Designing a nanobody against a Prolixibacter iron-molybdenum cofactor biosynthesis domain protein

The target is a dinitrogenase iron-molybdenum cofactor biosynthesis domain-containing protein from Prolixibacter.

Target sequence: MKTIITSKGSELTALFEKRFGRAAYYCIYDENSESISFIPNEQANAHGGAGTNAAGKMLELGIERIVSGDIGPKAKDVLEKFDVEMISLTDTGQTIEQIIRQLKTK

Starting nanobody, numbered sequentially along the chain: QVQLQESGGGLVQAGGSLRLSCAASGNINGGFILGWYRQAPGKEREFVAGIFAERTKEADSVKGRFTISRDNAKNTVYLQMNSLKPEDTAVYYCAAEDLILGTTYWGQGTQVTVSS

Every structure and binding outcome described here comes from a computer prediction, not a measurement.

Design 1. What happens with R55->L + L99->Y? Result: predicted binding is weaker, and the starting sequence remains the parent. In the parent, R55 in CDR2 lies against target L59 and F82 and hydrogen-bonds to the backbone of target I63 and F82, while L99 in CDR3 rests on target V78. Leucine cannot make those side-chain hydrogen bonds, and tyrosine adds bulk. Either could matter, but the model gives no reliable pose to inspect.

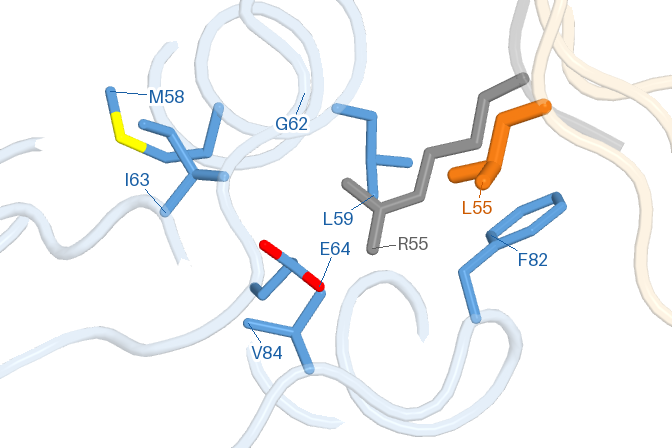
R55->L near target L59, I63 and F82, with the old side chain in gray, the new one in orange and target residues in blue. Here and below, any dashes link polar atoms that lie close in one sampled model; the text follows the consensus of the predictions, so the two can differ.

Design 2. What does R55->K do on its own? Result: the model finds this design less likely to bind, so the parent stays. The nanobody cannot be placed with confidence. Lysine keeps the positive charge, which suggests that charge is not enough here. Arginine's longer reach and flat, hydrogen-bonding tip probably suit the target backbone around I63 better.

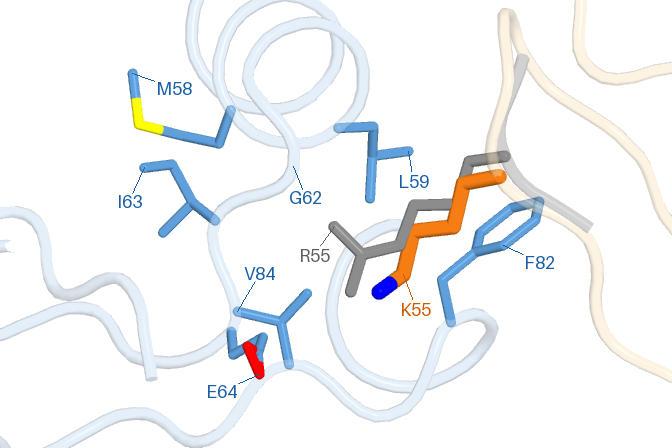
R55->K beside target L59, I63 and F82.

Design 3. How does G50->N + F52->H in CDR2 fare? Result: predicted affinity is about the same, and neither change is kept. The binder's F52 lies across target G56, L59, E60 and F82. Histidine still meets L59 and F82 and forms hydrogen bonds to E60 and the G56 backbone. Binder N50 presses against target F82, which glycine only grazed. The new polar contacts may simply repay the cost of taking polar groups out of water.

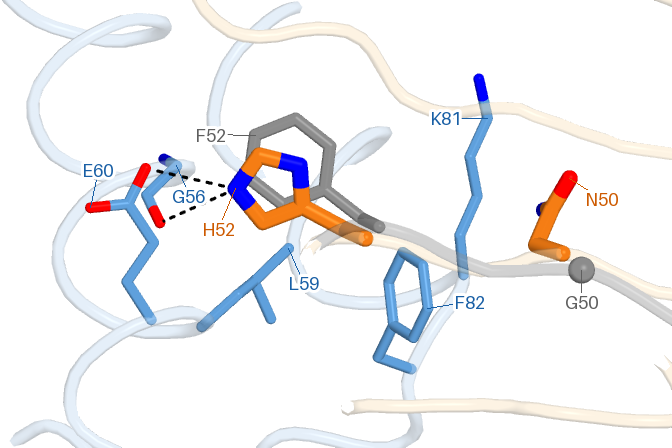
F52->H and G50->N with target G56, L59, E60 and F82.

Design 4. What about I33->L + G102->E? Result: predicted binding is stronger, and this becomes the parent sequence. In CDR1, L33 covers target V78 and F82, as isoleucine did. In CDR3, E102 reaches target G49 and T52, where glycine had no lasting contact. Binder L99 now also leans on target T52 and forms a backbone-to-backbone hydrogen bond with target N53. Meanwhile, binder F52 loses touch with target F82, and framework D60 comes near the like-charged target D83. A better-seated CDR3 may outweigh these costs, though neither change can be credited alone.

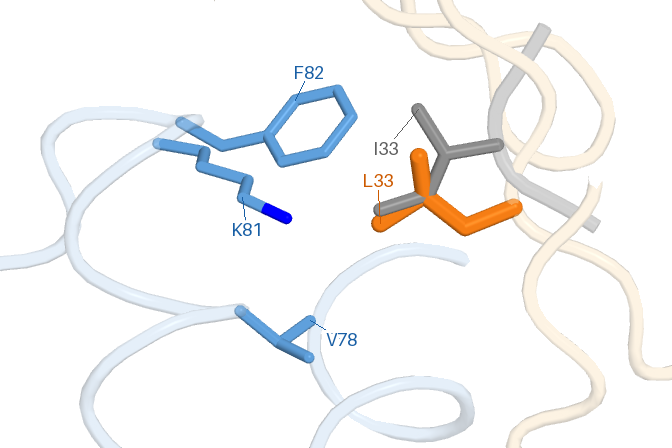
I33->L next to target V78, K81 and F82.

Design 5. Does I100->V make a difference? Result: predicted binding holds level, and the parent is unchanged. Both side chains at this CDR3 position only brush target G48, G49 and N53. Trimming a methyl group from so peripheral a residue probably gives up little buried surface.

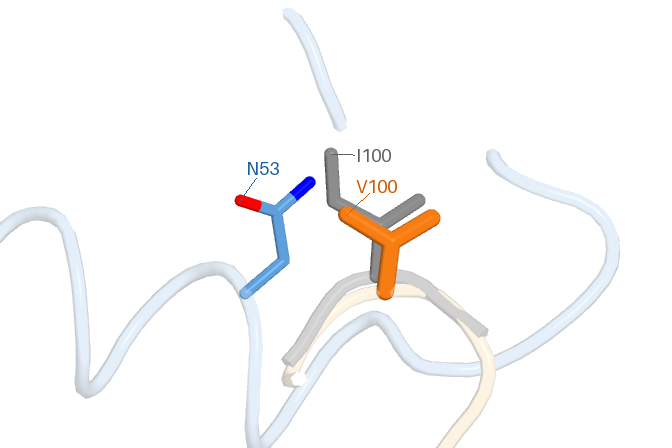
I100->V near target N53.

Design 6. Where does L101->E + T104->E lead? Result: predicted affinity is higher, and both changes join the parent sequence. Neither CDR3 position touches the target consistently, before or after, so the contacts do not explain the gain. The glutamates might suit exposure to water or alter the loop's preferred shape, but that is conjecture.

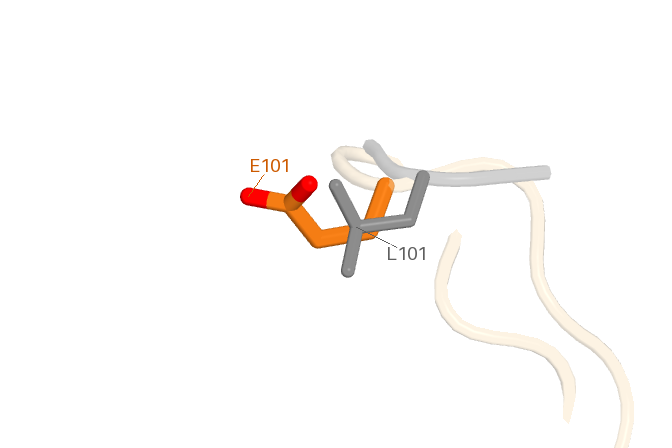
L101->E, with no target residue close enough to be drawn.

Design 7. What is the effect of R55->I + L99->V? Result: the design is far less likely to bind, by the model, and is set aside. Binder I55 touches target L59, E60 and F82 but lacks arginine's hydrogen bond to the I63 backbone. Binder V99 meets target T52 and K74, giving up leucine's contact with V78 and its backbone hydrogen bonds to T52 and N53. The whole pose shifts: binder L33 moves from target V78 to K81, binder F52 picks up V78 and F82, and binder E102 leaves G49 and T52. The new nonpolar contacts apparently cannot replace the lost anchors.

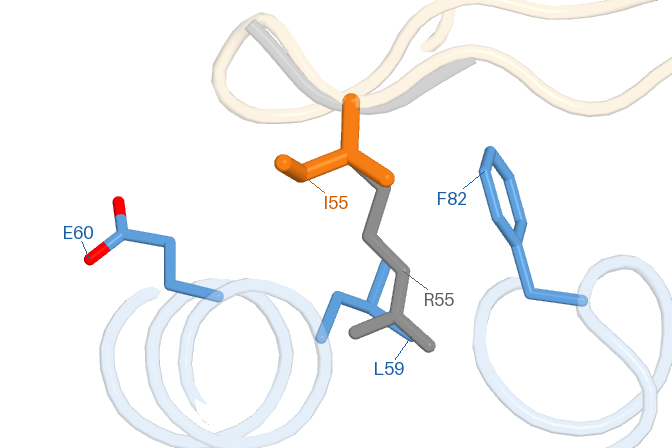
R55->I with target L59, E60 and F82, the old binder laid onto the new pose.

Design 8. How does the model respond to F52->Y + L99->F? Result: predicted binding is weaker, so the parent stands. Binder Y52 keeps phenylalanine's contacts with target G56, L59 and E60. Binder F99 retains target T52 and V78 and adds G56, but the backbone hydrogen bond with target N53 disappears, as does the contact between binder E102 and target T52. The larger ring may nudge CDR3 away from the target helix, although this pair does not isolate its effect.

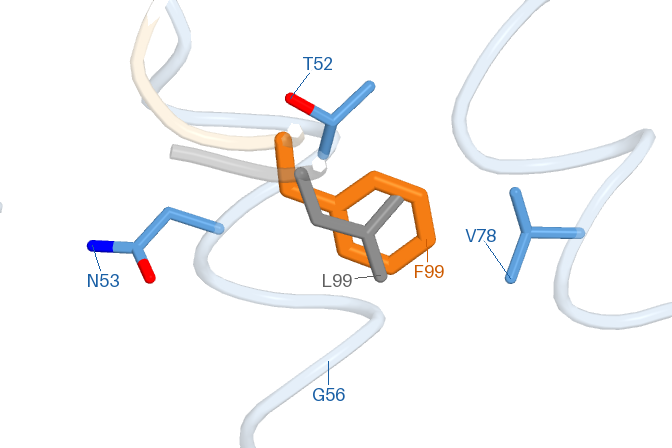
L99->F among target T52, N53, G56 and V78.

Design 9. What comes of L33->G + I100->Q? Result: predicted affinity is much lower, and the changes are dropped. No dependable pose emerges. Glycine removes the binder side chain that covered target V78 and F82, while glutamine replaces one that only skimmed the target. Losing that hydrophobic cover is a plausible cause, but Q100 may contribute too.

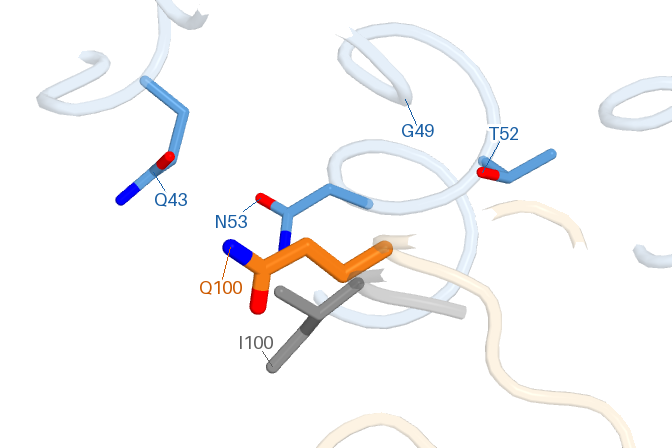
I100->Q near target Q43, G49, T52 and N53.

Design 10. And R55->P + L99->V? Result: the model rates binding as much less likely, and the parent is retained. The nanobody has no well-defined position on the target. Proline cannot supply arginine's hydrogen bond to the target I63 backbone, and it constrains CDR2. Valine is shorter than the leucine that spanned target T52 and V78. As in design 7, both sites change together, so their shares of the loss are unknown.

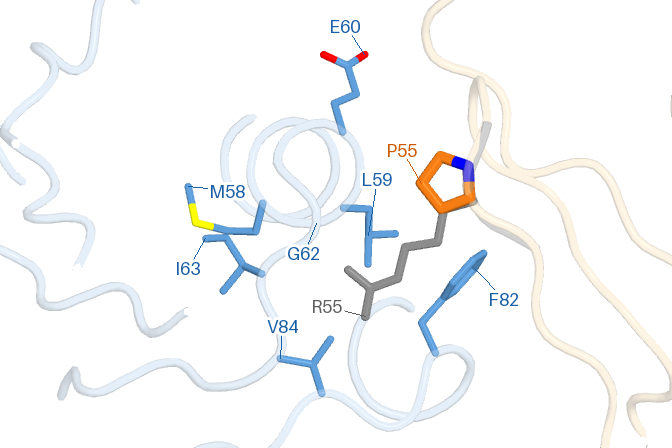
R55->P beside target L59, I63 and F82.

Design 11. How does L99->S + I100->Q turn out? Result: predicted binding is far weaker, and neither change goes forward. Again the model settles on no trustworthy pose. Serine is small and polar, a poor substitute for leucine against target T52 and V78. However, Q100 also appears in design 9, so a harmful effect of glutamine cannot be ruled out.

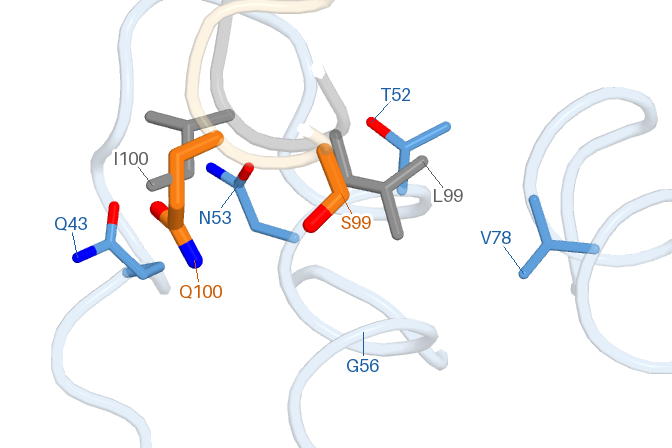
L99->S and I100->Q with target T52, N53 and V78.

Design 12. What does K57->N do in CDR2? Result: this design is more likely to bind, by the model, and becomes the parent sequence. Binder K57 lay against target F82 and formed a salt bridge with D83. Asparagine keeps the F82 contact and hydrogen-bonds to both target D83 and the backbone of target K81. The binder's framework K63 now provides a salt bridge to D83, while binder E102 loses contact with target T52. The short amide seems to fit this helix end well, adding a backbone hydrogen bond while D83 still has a charged partner.

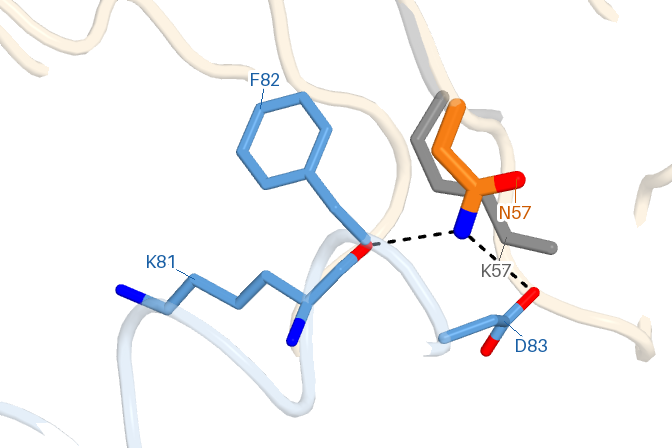
K57->N against target K81, F82 and D83.

Design 13. What follows from N57->W + E102->Q? Result: predicted affinity falls sharply, so the parent stays. The model offers no convincing pose. Tryptophan is much bulkier than asparagine and is unlikely to reproduce its hydrogen bonds to target K81 and D83. Glutamine keeps the size of binder E102, which touched target G49, but removes its charge. Crowding at position 57 is a reasonable guess, though the two effects are not separated.

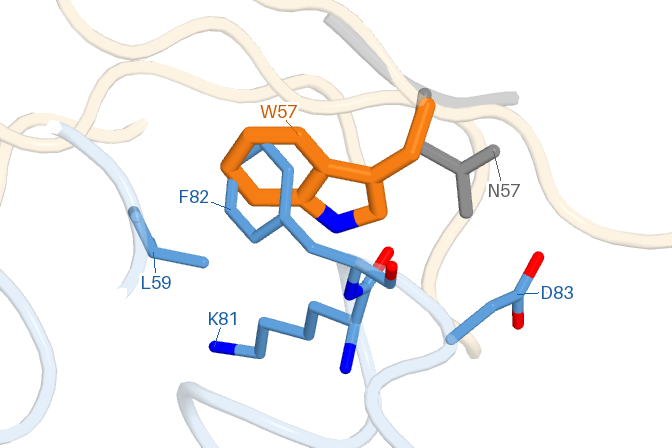
N57->W with target K81, F82 and D83, the variant laid onto the earlier design's pose.

Design 14. What does F52->Y do by itself? Result: predicted binding is essentially unchanged, and the parent keeps phenylalanine. Either ring lies on target G56, L59 and E60, and the added hydroxyl finds no hydrogen-bond partner there. This points to L99->F as the likelier problem in design 8, although the parent has changed since then.

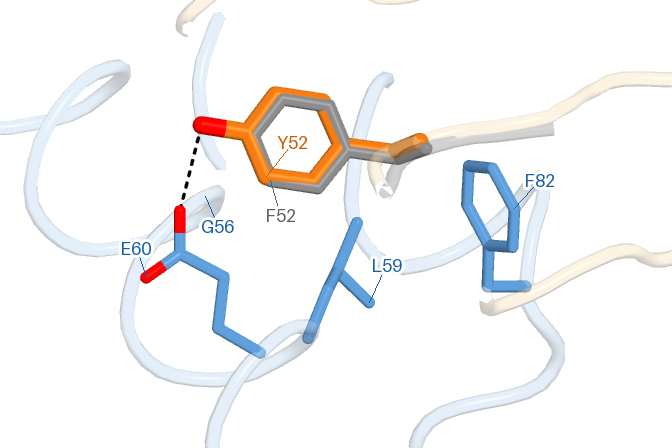
F52->Y over target G56, L59 and E60.

Design 15. Does A53->G + I100->V shift the prediction? Result: the design is about as likely to bind as the parent, by the model, and is not adopted. In CDR2, binder A53 only grazed target E60, and glycine makes no regular contact. Binder V100 stays at the fringe, near target G48, G49 and N53. Binder E102 gains a hydrogen bond to target T52, with no evident net benefit.

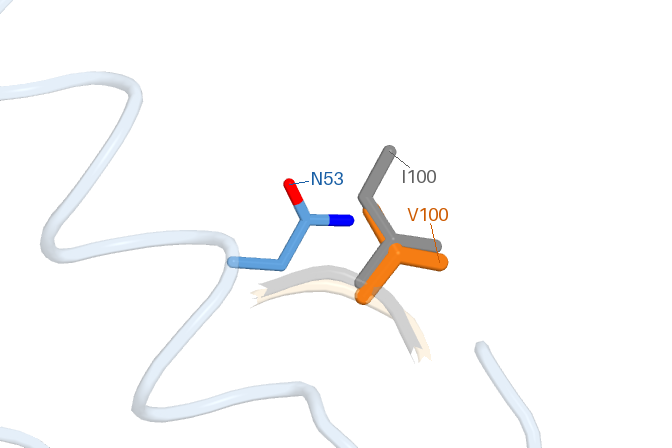
I100->V beside target N53.

Design 16. How about G30->S + A53->G? Result: predicted affinity stays about where it was, and so does the parent. Binder position 30, in CDR1, has no persistent target contact as glycine or serine. Removing the methyl group of binder A53 costs only a faint touch on target E60. Neither position appears to contribute much.

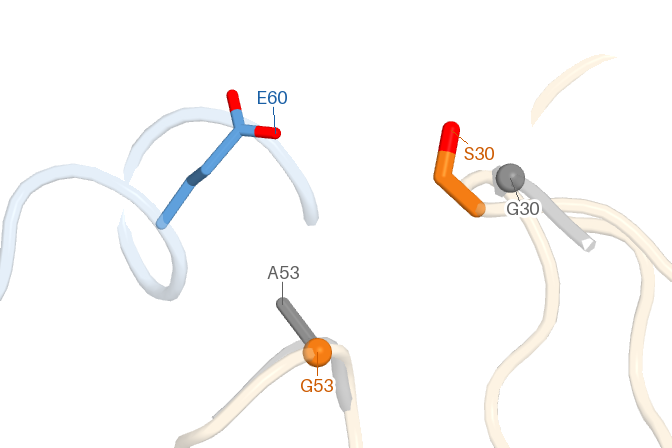
A53->G and G30->S, with target E60 drawn.

Design 17. What happens with F52->Y + I100->M? Result: there is no clear change in predicted binding, and the parent is kept. Binder Y52 adds target F82 to the ring's contacts with G56, L59 and E60. Binder M100 settles against target N53, which isoleucine only brushed. These extra contacts may be too exposed to add much.

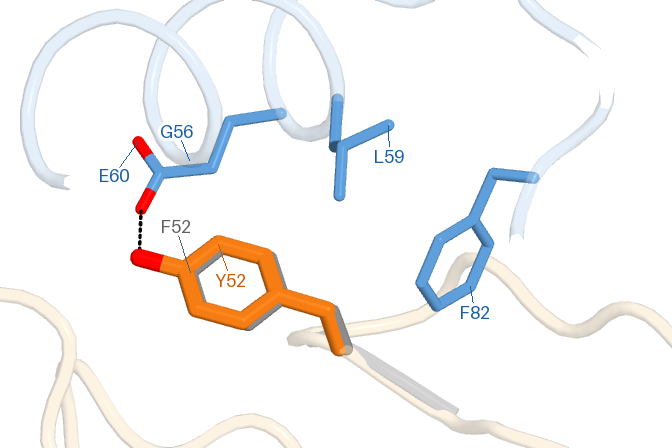
F52->Y with target G56, L59, E60 and F82.

The best design overall is design 12, which carries I33->L + K57->N + L101->E + G102->E + T104->E. Its predicted binding is far stronger than that of the starting nanobody, and its interface is modelled with confidence.

Final sequence: QVQLQESGGGLVQAGGSLRLSCAASGNINGGFLLGWYRQAPGKEREFVAGIFAERTNEADSVKGRFTISRDNAKNTVYLQMNSLKPEDTAVYYCAAEDLIEETEYWGQGTQVTVSS

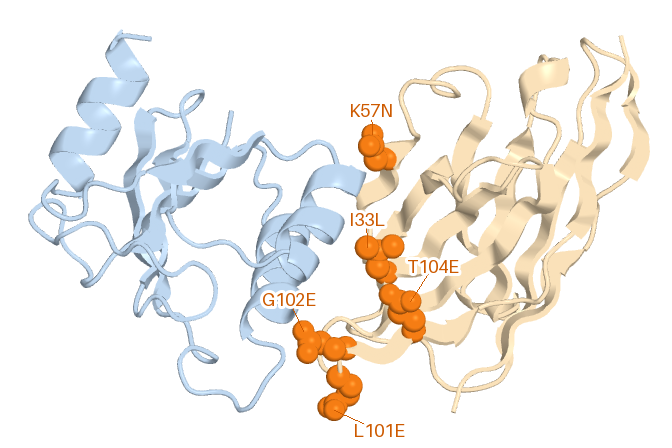
The final complex, with the target in pale blue, the binder in pale orange and side chains that differ from the start as orange spheres.

The predictions favor a binder that covers the target's helical surface at T52, L59, V78 and F82 with nonpolar side chains of moderate size. Leucine at binder position 33 covers V78 and F82. Leucine at 99 spans T52 and V78 while its backbone hydrogen-bonds to T52 and N53. At binder position 52, phenylalanine and tyrosine serve equally well over target G56, L59 and E60, and histidine was tolerated alongside N50.

Around that surface, the predictions favor specific polar partners: arginine at binder position 55 for the target I63 backbone, and asparagine at 57 for the target K81 backbone and D83. Target K81 also meets binder E97 through a salt bridge, along with framework Y37 and F47, while target D83 pairs with binder K63. These supporting residues were never varied. Glutamates at binder positions 101, 102 and 104 belong to the favored sequence, though only E102 touches the target and none was tested alone. Binder positions 30 and 53 tolerate the small changes tried, and 100 accepts valine or methionine.

The clearest thing to avoid is replacing binder R55, even with lysine. The predictions also disfavor every design that replaces L99 or carries G33, W57, Q100 or Q102, with the caution that each of those changes came paired with another.